Antibody Fv mutations against a PilZ domain-containing protein

Target, PilZ domain-containing protein: MSDSRASSRLPVAWRAAIQVAPGRIVPAKVINFSASGIQMQCAVMLREKQAYQMMMEVPSQRDASVRTRVVFTATCVYTILSGSEYRSGMKSSDYPPEHRELLQSWGG

Starting Fv, numbered sequentially along each chain: VH: QVQLQQSGAEVMKPGASVKISCKGTGYRVTSLFSEWVKQRPGHGLERIGEIFPGNGFINYNEKFRGKATFTADKSSKTAYMQLSSLTSEDSAVYYCARSSVIQYYKIYWGQGTSVTVSS VL: DVLMTQTPLSLPVSLGDQASISCRSSQSPDNSVNYFDIEWYLQKPGQSPKLLIYKDSNRASGVPDRFSGSGSGTDFTLKISRVEAEDLGVYYCFQDLLFLSTFGGGTKLEIK

In silico complex, binder last:
Amino acid sequence: MSDSRASSRLPVAWRAAIQVAPGRIVPAKVINFSASGIQMQCAVMLREKQAYQMMMEVPSQRDASVRTRVVFTATCVYTILSGSEYRSGMKSSDYPPEHRELLQSWGG
Amino acid sequence: QVQLQQSGAEVMKPGASVKISCKGTGYRVTSLFSEWVKQRPGHGLERIGEIFPGNGFINYNEKFRGKATFTADKSSKTAYMQLSSLTSEDSAVYYCARSSVIQYYKIYWGQGTSVTVSS
Amino acid sequence: DVLMTQTPLSLPVSLGDQASISCRSSQSPDNSVNYFDIEWYLQKPGQSPKLLIYKDSNRASGVPDRFSGSGSGTDFTLKISRVEAEDLGVYYCFQDLLFLSTFGGGTKLEIK
């Protein structure tokens, strides 16, 4: 098997934000999630191999009305135009350890 | 119980700068998301912006870009807002608010800090 | 920019009356997650604001069940089924869209 250790991607619909330049934050949507990264949509084309600060709102599996704001760094792997927005694959090397249990509940 | 304690009232001259603090105490304050709100006398609430202390993720309401500067100290659970180039329009009560790690709504509010700018 | 228009600006009531406060959002961002995240706050005279309702209809801890929130699309409502003296103050709606978040202009609930 090729790199079969990659985490399964989980379809999600999480509200998010990405800091695309100093003082410029763009809304985003996380559309799938795994331990190694995310796929997201936003209006801005990201630069491949560039690292970005991100925030995503991760719901509790026990109570979907409870959401935790997770701030992390992600590197753009690819970005493609999809409809009127860009869909970007992001590699996340280090989710914050204080959110480990929450993210593990979603397969992270 | 969580409490947010803000620094005391300030009387300032036009053109000066002021720095307001907001310290979290009590119940284990684990939220890193601090928001700032302005209220002029006889006016409603106005969002200034928010900060995550751990990584410098900062979002300003465009109206306050260049006016307000946020900083934070995660170890002391203290957020700061500096207002620069003060004018009479900056005379207001300033609130900080925070969410818990689990919920991001403005659950905890500071008592407010009055800033008066007079010539 | 998202504008939150509140009506009425002032709402005089008698104790025991039902009160209804409306809030309208000017838009939702294209990339927003598809949920209506309206919060309602009460600021009593001389006090800091206090959270009443989050995520459109959920009451915050300690908020009496006479408070209810509802709405969809761009139109949201806070209802108080039986106004008590402790309910006096200014009510604000807030739409949390991370960057375009703003407060409504406020509605003063006053007796009479």

All structures and changes in binding described here were computed, not measured.

Round 1. VH p.Phe57Val was predicted to be severely damaging and was dropped. In CDR-H2, the phenyl ring had rested on target Ala17, Ile25, Gln53, Met54, Met55 and Val71. The variant could not be placed reliably, perhaps because valine is too short to cover this largely hydrophobic patch.

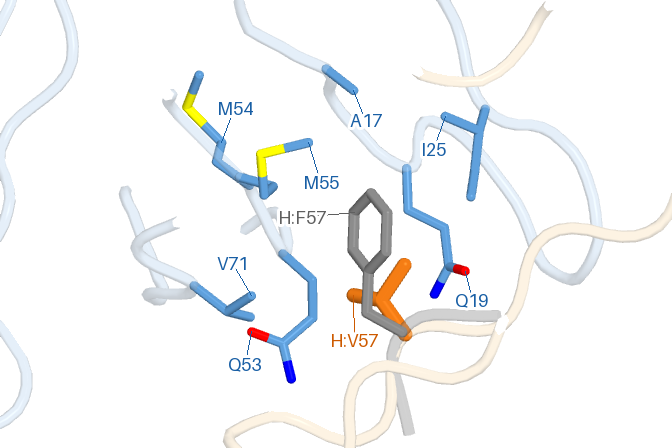
VH p.Phe57Val overlaid on the earlier pose near target Ile25, Met55 and Val71, with the old side chain gray, the new one orange and target residues blue. Dashes in these pictures mark polar contacts in a single prediction; the description keeps to bonds found in a majority of the models.

Round 2. VL p.Asp96Asn was predicted to strengthen binding and became the best design so far. This CDR-L3 aspartate had formed salt bridges with target Arg15 and Arg69, but lay close to target Glu57. Asparagine kept the backbone hydrogen bond to Arg15 and hydrogen-bonded to Arg69. Relief of repulsion from Glu57 may have outweighed the lost salt bridges.

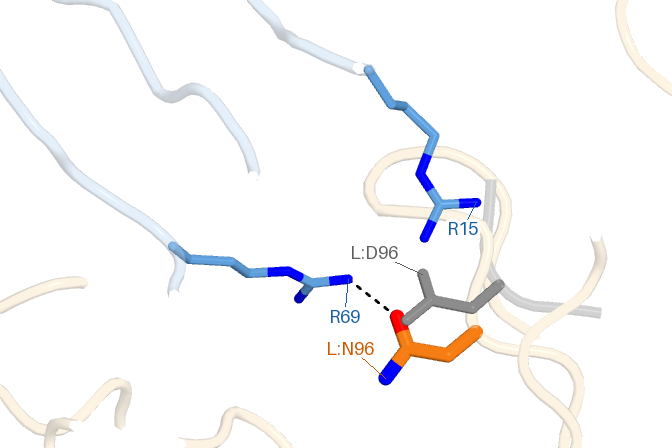
VL p.Asp96Asn with target Arg15 and Arg69.

Round 3. VH p.Phe52Gln/p.Ile102Val with VL p.Tyr35His ranked lower and was discarded. VH Gln52 still touched target Val71, and VH Val102 kept the backbone bond to target Thr68. The clearest loss was in CDR-L1, where VL Tyr35 had lain against target Arg15 and Arg67 and hydrogen-bonded to target Glu57. The shorter histidine only grazed Arg67.

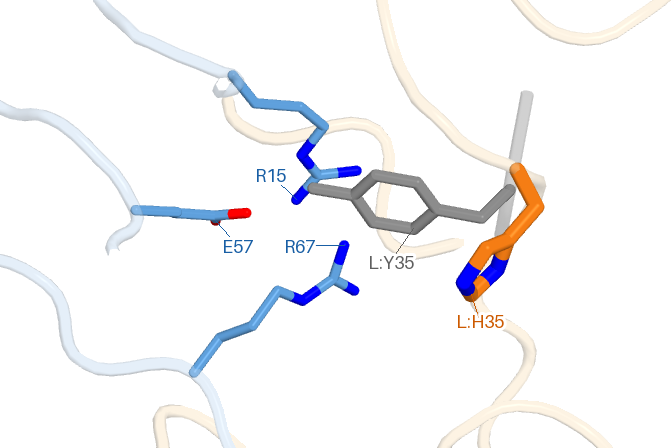
VL p.Tyr35His with target Arg15, Glu57 and Arg67.

Round 4. VH p.Phe33Glu/p.Phe57Leu/p.Ile102Tyr was predicted to weaken binding and was set aside. VH Glu33 exchanged contact with target Met55 and Arg69 for a probably repulsive position near target Glu98. In a shifted pose, VH Leu57 left target Ile25 and Met55 for Val71 and Phe72, while VH Tyr102 lost the backbone bond to target Thr68. Any of these could have contributed.

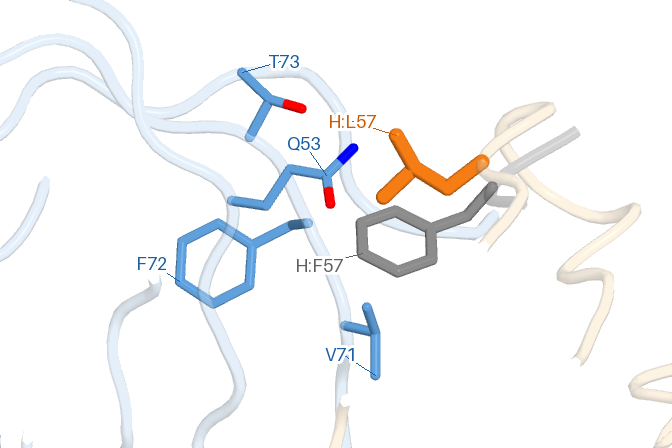
VH p.Phe57Leu near target Gln53, Val71 and Phe72, with the old binder overlaid on the new pose.

Round 5. VH p.Asn55Arg was predicted to be tolerated, without gain, and was not kept. Arginine reached target Asp94 for a salt bridge but gave up asparagine's contact with target Gln53 and hydrogen bond to the backbone of target Val71. These changes may have roughly cancelled.

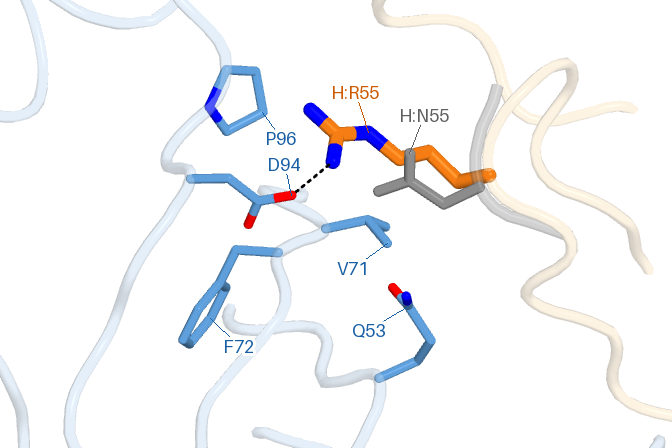
VH p.Asn55Arg with target Gln53, Val71 and Asp94.

Round 6. VH p.Ser31Arg/p.Phe57Asn with VL p.Leu98Arg ranked far lower and was rejected. No dependable complex emerged. VH Ser31 had hydrogen-bonded to target Glu98, while VH Phe57 and VL Leu98 both touched target Met55. Polar replacements probably suited that surface poorly, and VL Arg98 may also have been repelled by target Arg15.

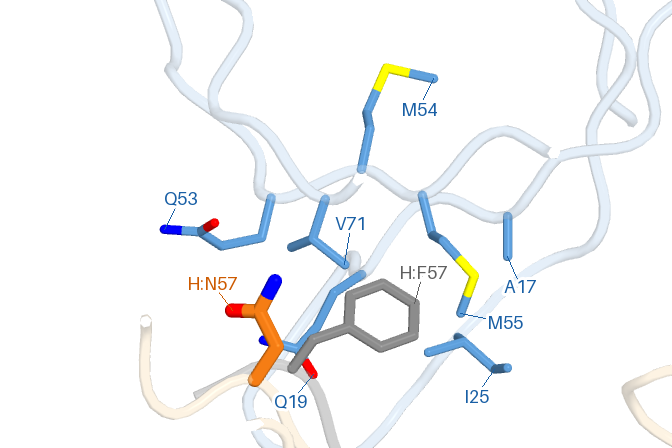
VH p.Phe57Asn overlaid on the earlier pose near target Ile25, Met54 and Met55.

Round 7. VH p.Tyr104Val with VL p.Val33Thr/p.Asn96Glu was predicted to be damaging and was not retained. In CDR-H3, Tyr104 had spanned target Glu57, Arg67 and Arg69, hydrogen-bonding to Arg67; valine reached only Arg69. VL Thr33 kept contact with target Lys29 but lost Arg15. VL Glu96 restored salt bridges to target Arg15 and Arg69, yet the combination still fell short.

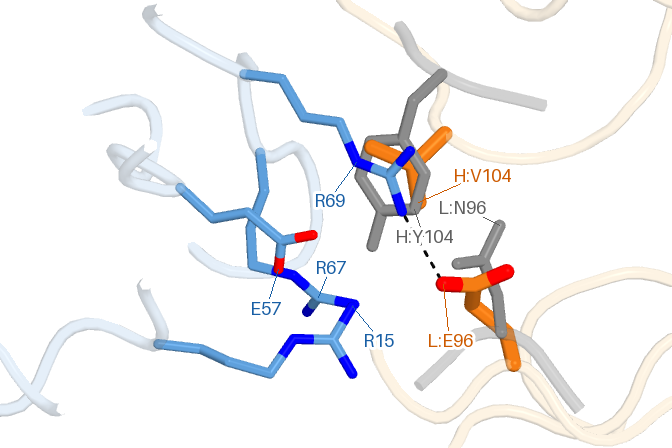
VH p.Tyr104Val and VL p.Asn96Glu with target Arg15, Glu57, Arg67 and Arg69.

Round 8. VH p.Phe57Tyr was predicted to weaken binding greatly, so phenylalanine stayed. Tyrosine touched target Ile25 and Val71 but lost Gln19, Gln53, Met54 and Met55, and neighbouring VH Ile58 lost its backbone bond to Gln19. The site apparently could not accommodate the added hydroxyl with the ring fully seated.

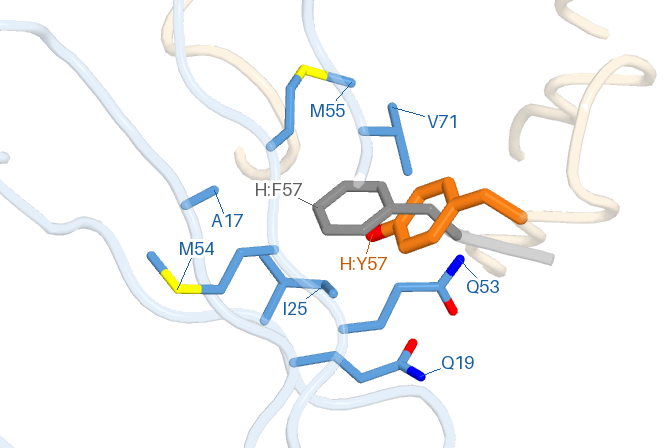
VH p.Phe57Tyr with target Gln19, Ile25, Met55 and Val71.

Round 9. VH p.Ser31Thr/p.Phe33Ile/p.Phe52Tyr was predicted to be advantageous and became the best design so far. VH Tyr52 retained phenylalanine's contact with target Val71 and added packing and a hydrogen bond with target Arg69. VH Val101 also gained a backbone-to-backbone bond with Arg69. VH Thr31 and Ile33 made no lasting contacts, giving up target Glu98 and target Met55 and Arg69, respectively. The new hydroxyl at VH 52 was a plausible contributor, but was never tested alone.

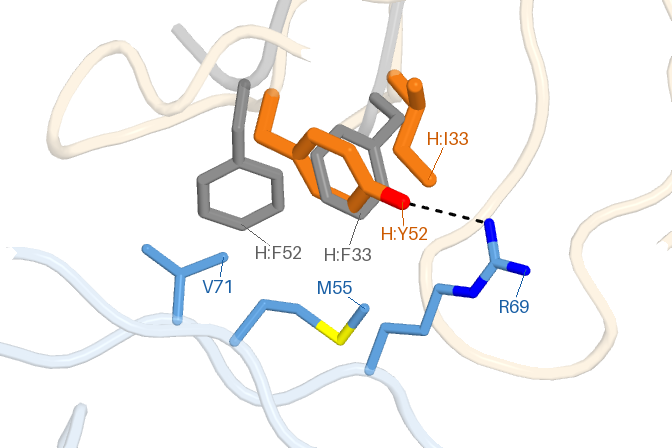
VH p.Phe52Tyr/p.Phe33Ile with target Met55, Arg69 and Val71.

Round 10. VH p.Tyr52Asp/p.Val101Gln with VL p.Phe99Glu ranked much lower and was dropped. The model gave no trustworthy placement. The mutations removed the VH ring beside target Arg69 and Val71 and altered the residue bonded to the Arg69 backbone. They also put a charge where VL Phe99 had covered target Ala17, Ile25, Val26 and Pro27, probably a poor match for those nonpolar residues.

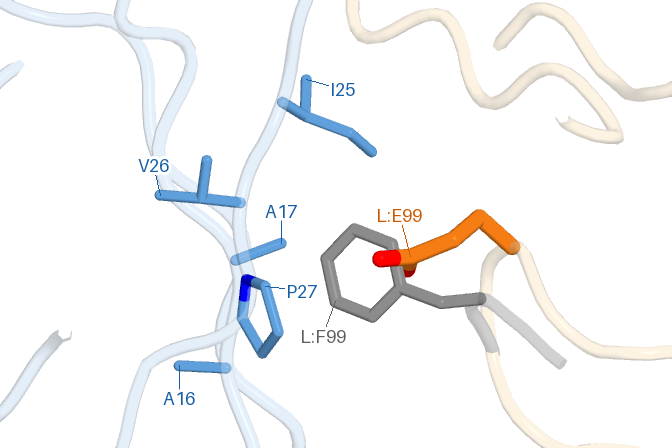
VL p.Phe99Glu overlaid on the earlier pose near target Ala17, Ile25, Val26 and Pro27.

Round 11. VH p.Val29Thr/p.Asn55Arg/p.Ile102Ser left the ranking essentially unchanged and was not adopted. VH position 29 had no stable target contact before or after. VH Arg55 touched target Val71, where asparagine had only brushed Gln53 and Thr73. VH Ser102 loosened contact with target Thr68, which VH Val101 picked up. These positions appeared fairly permissive.

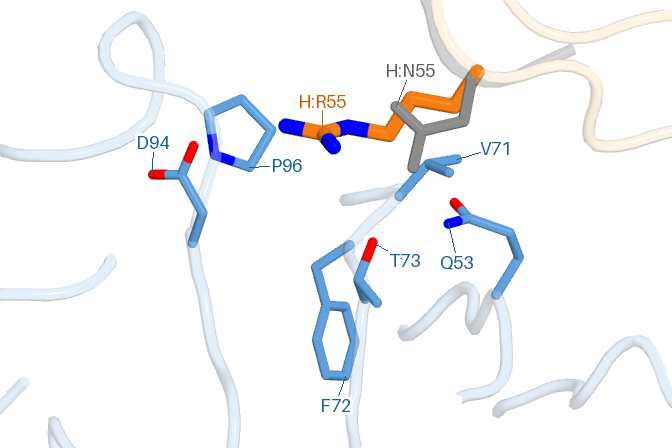
VH p.Asn55Arg with target Gln53, Val71 and Thr73.

Round 12. VH p.Asn59Tyr/p.Tyr104Glu with VL p.Leu98Trp was predicted to be highly damaging and was discarded. VH Tyr59 stayed on target Ile25, but VH Glu104 lost the tyrosine's hold on target Glu57, Arg67 and Arg69. VL Trp98 extended beyond target Arg15 and Met55 to Met56, Glu57 and Arg69. The pose moved, and VH Phe57 lost target Ala17, Ile25 and Met54, so the added bulk may have displaced more useful contacts.

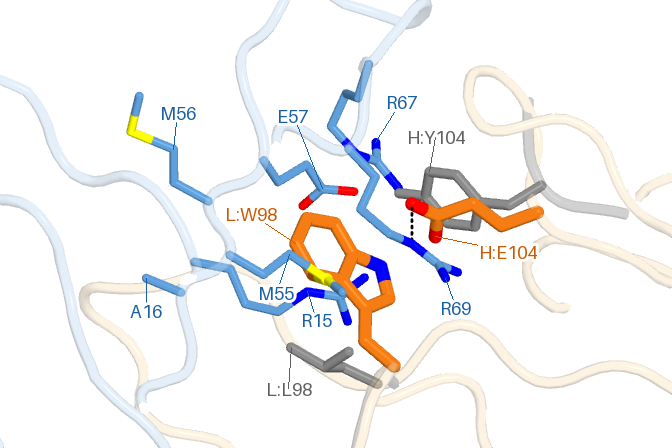
VL p.Leu98Trp and VH p.Tyr104Glu with target Met55, Glu57, Arg67 and Arg69.

Round 13. VH p.Phe57Leu with VL p.Asp37Val/p.Leu98Met was predicted to weaken binding sharply and was not pursued. The Fv shifted, leaving VH Leu57 on only target Gln53 and Val71. VL Val37 touched target Arg15 but could not replace the aspartate's salt bridge to Arg67, and VH Tyr52 lost target Arg69. The wider reach of VL Met98, extending to target Glu57 and Arg69, evidently did not compensate.

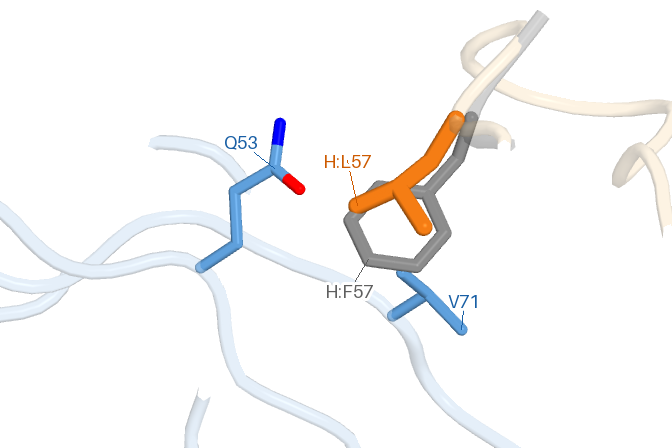
VH p.Phe57Leu near target Gln53 and Val71, with the old binder overlaid on the new pose.

Round 14. VL p.Asn31Asp/p.Leu98Ile/p.Phe99Pro ranked higher and was carried forward as the best design so far. VL position 31 made no persistent contact either way. VL Ile98 kept target Met55 but left Arg15, and VL Pro99 kept target Ile25 and Pro27 but left Ala17 and Val26. These reduced contacts did not explain the gain. Proline may have settled CDR-L3 into a favorable shape, as VL Asn96 regained its backbone bond to target Arg15. In CDR-L1, VL Tyr35 gained a hydrogen bond to target Arg67. No mutation could be credited individually.

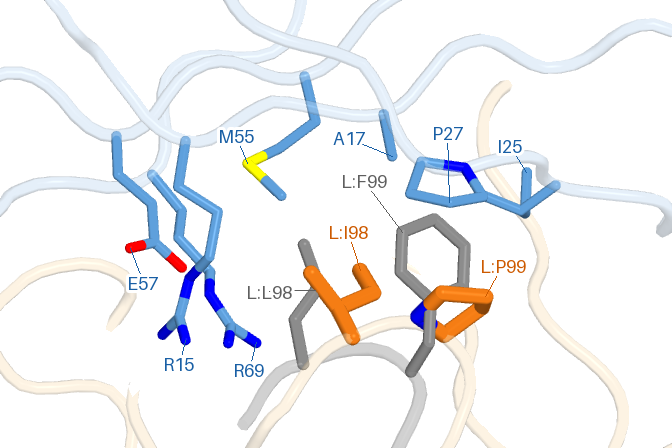
VL p.Leu98Ile/p.Phe99Pro with target Arg15, Ile25, Pro27 and Met55.

Round 15. VH p.Gly56Pro/p.Phe57Leu/p.Ile58Val was predicted to be damaging and was left out. VH Val58 preserved its backbone bond to target Gln19, but VH Pro56 lost the one glycine had made, possibly because proline constrains the backbone. VH Leu57 retained much of the ring's footprint but missed target Ala17 and Met55.

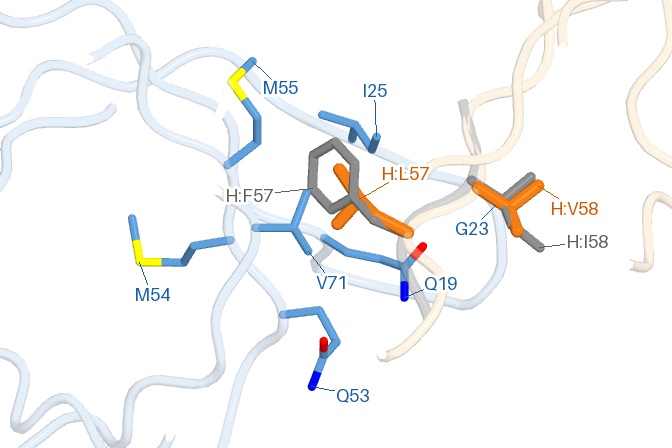
VH p.Phe57Leu/p.Ile58Val with target Gln19, Ile25, Met55 and Val71.

Round 16. VH p.Tyr104Phe with VL p.Tyr35Trp/p.Ile98Arg ranked far lower and was rejected. No credible complex was obtained. The replaced tyrosines had hydrogen-bonded to target Glu57 (VH Tyr104) and Arg67 (VL Tyr35), and VL Ile98 had rested on target Met55. Losing both hydroxyls and adding a positive charge near the target's arginines could each have hurt.

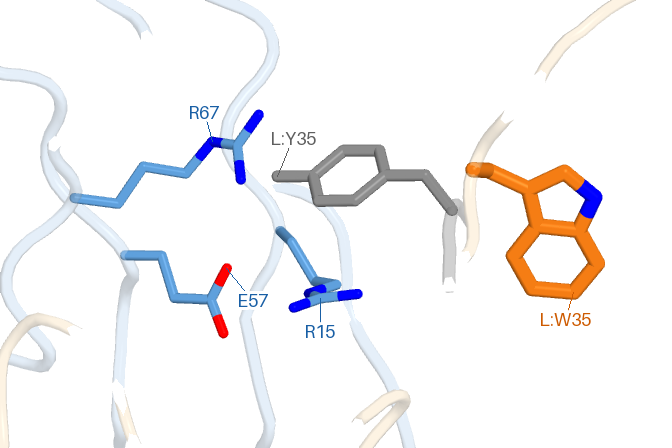
VL p.Tyr35Trp overlaid on the earlier pose near target Arg15, Glu57 and Arg67.

The best design overall came from round 14 and combined VH p.Ser31Thr/p.Phe33Ile/p.Phe52Tyr with VL p.Asn31Asp/p.Asp96Asn/p.Leu98Ile/p.Phe99Pro. It ranked far higher than the starting Fv, with a confidently predicted interface.

Final Fv: VH: QVQLQQSGAEVMKPGASVKISCKGTGYRVTTLISEWVKQRPGHGLERIGEIYPGNGFINYNEKFRGKATFTADKSSKTAYMQLSSLTSEDSAVYYCARSSVIQYYKIYWGQGTSVTVSS VL: DVLMTQTPLSLPVSLGDQASISCRSSQSPDDSVNYFDIEWYLQKPGQSPKLLIYKDSNRASGVPDRFSGSGSGTDFTLKISRVEAEDLGVYYCFQNLIPLSTFGGGTKLEIK

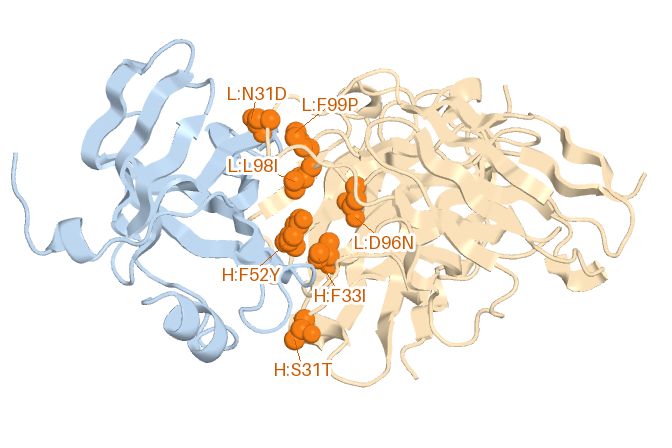
The final complex, with the target pale blue, the binder pale orange and side chains that differ from the start as orange spheres.

The predictions favored phenylalanine at VH 57, on the target patch around Ala17, Ile25, Met55 and Val71; both valine and tyrosine were very damaging there on their own. Beside it, they favored compact nonpolar residues, VL Ile98 on target Met55 and VL Pro99 on target Ile25 and Pro27. Designs with charged or larger residues at these VL positions ranked lower, though always alongside other mutations.

Around target Arg15, Glu57, Arg67 and Arg69, the favored side chains were mostly neutral hydrogen-bonders: tyrosines at VH 52, VH 104 and VL 35, and asparagine at VL 96. VL Asp37 supplied salt bridges to Arg15 and Arg67. Backbone bonds completed the interface, from VH Gly56 and Ile58 to target Gln19 and from VH Val101 and Gln103 to target Arg69 and Arg67, while VH 55 tolerated arginine. The predictions argued against shortening the interface tyrosines, disturbing the CDR-H2 backbone, or placing an acid at VL 96 merely to gain salt bridges.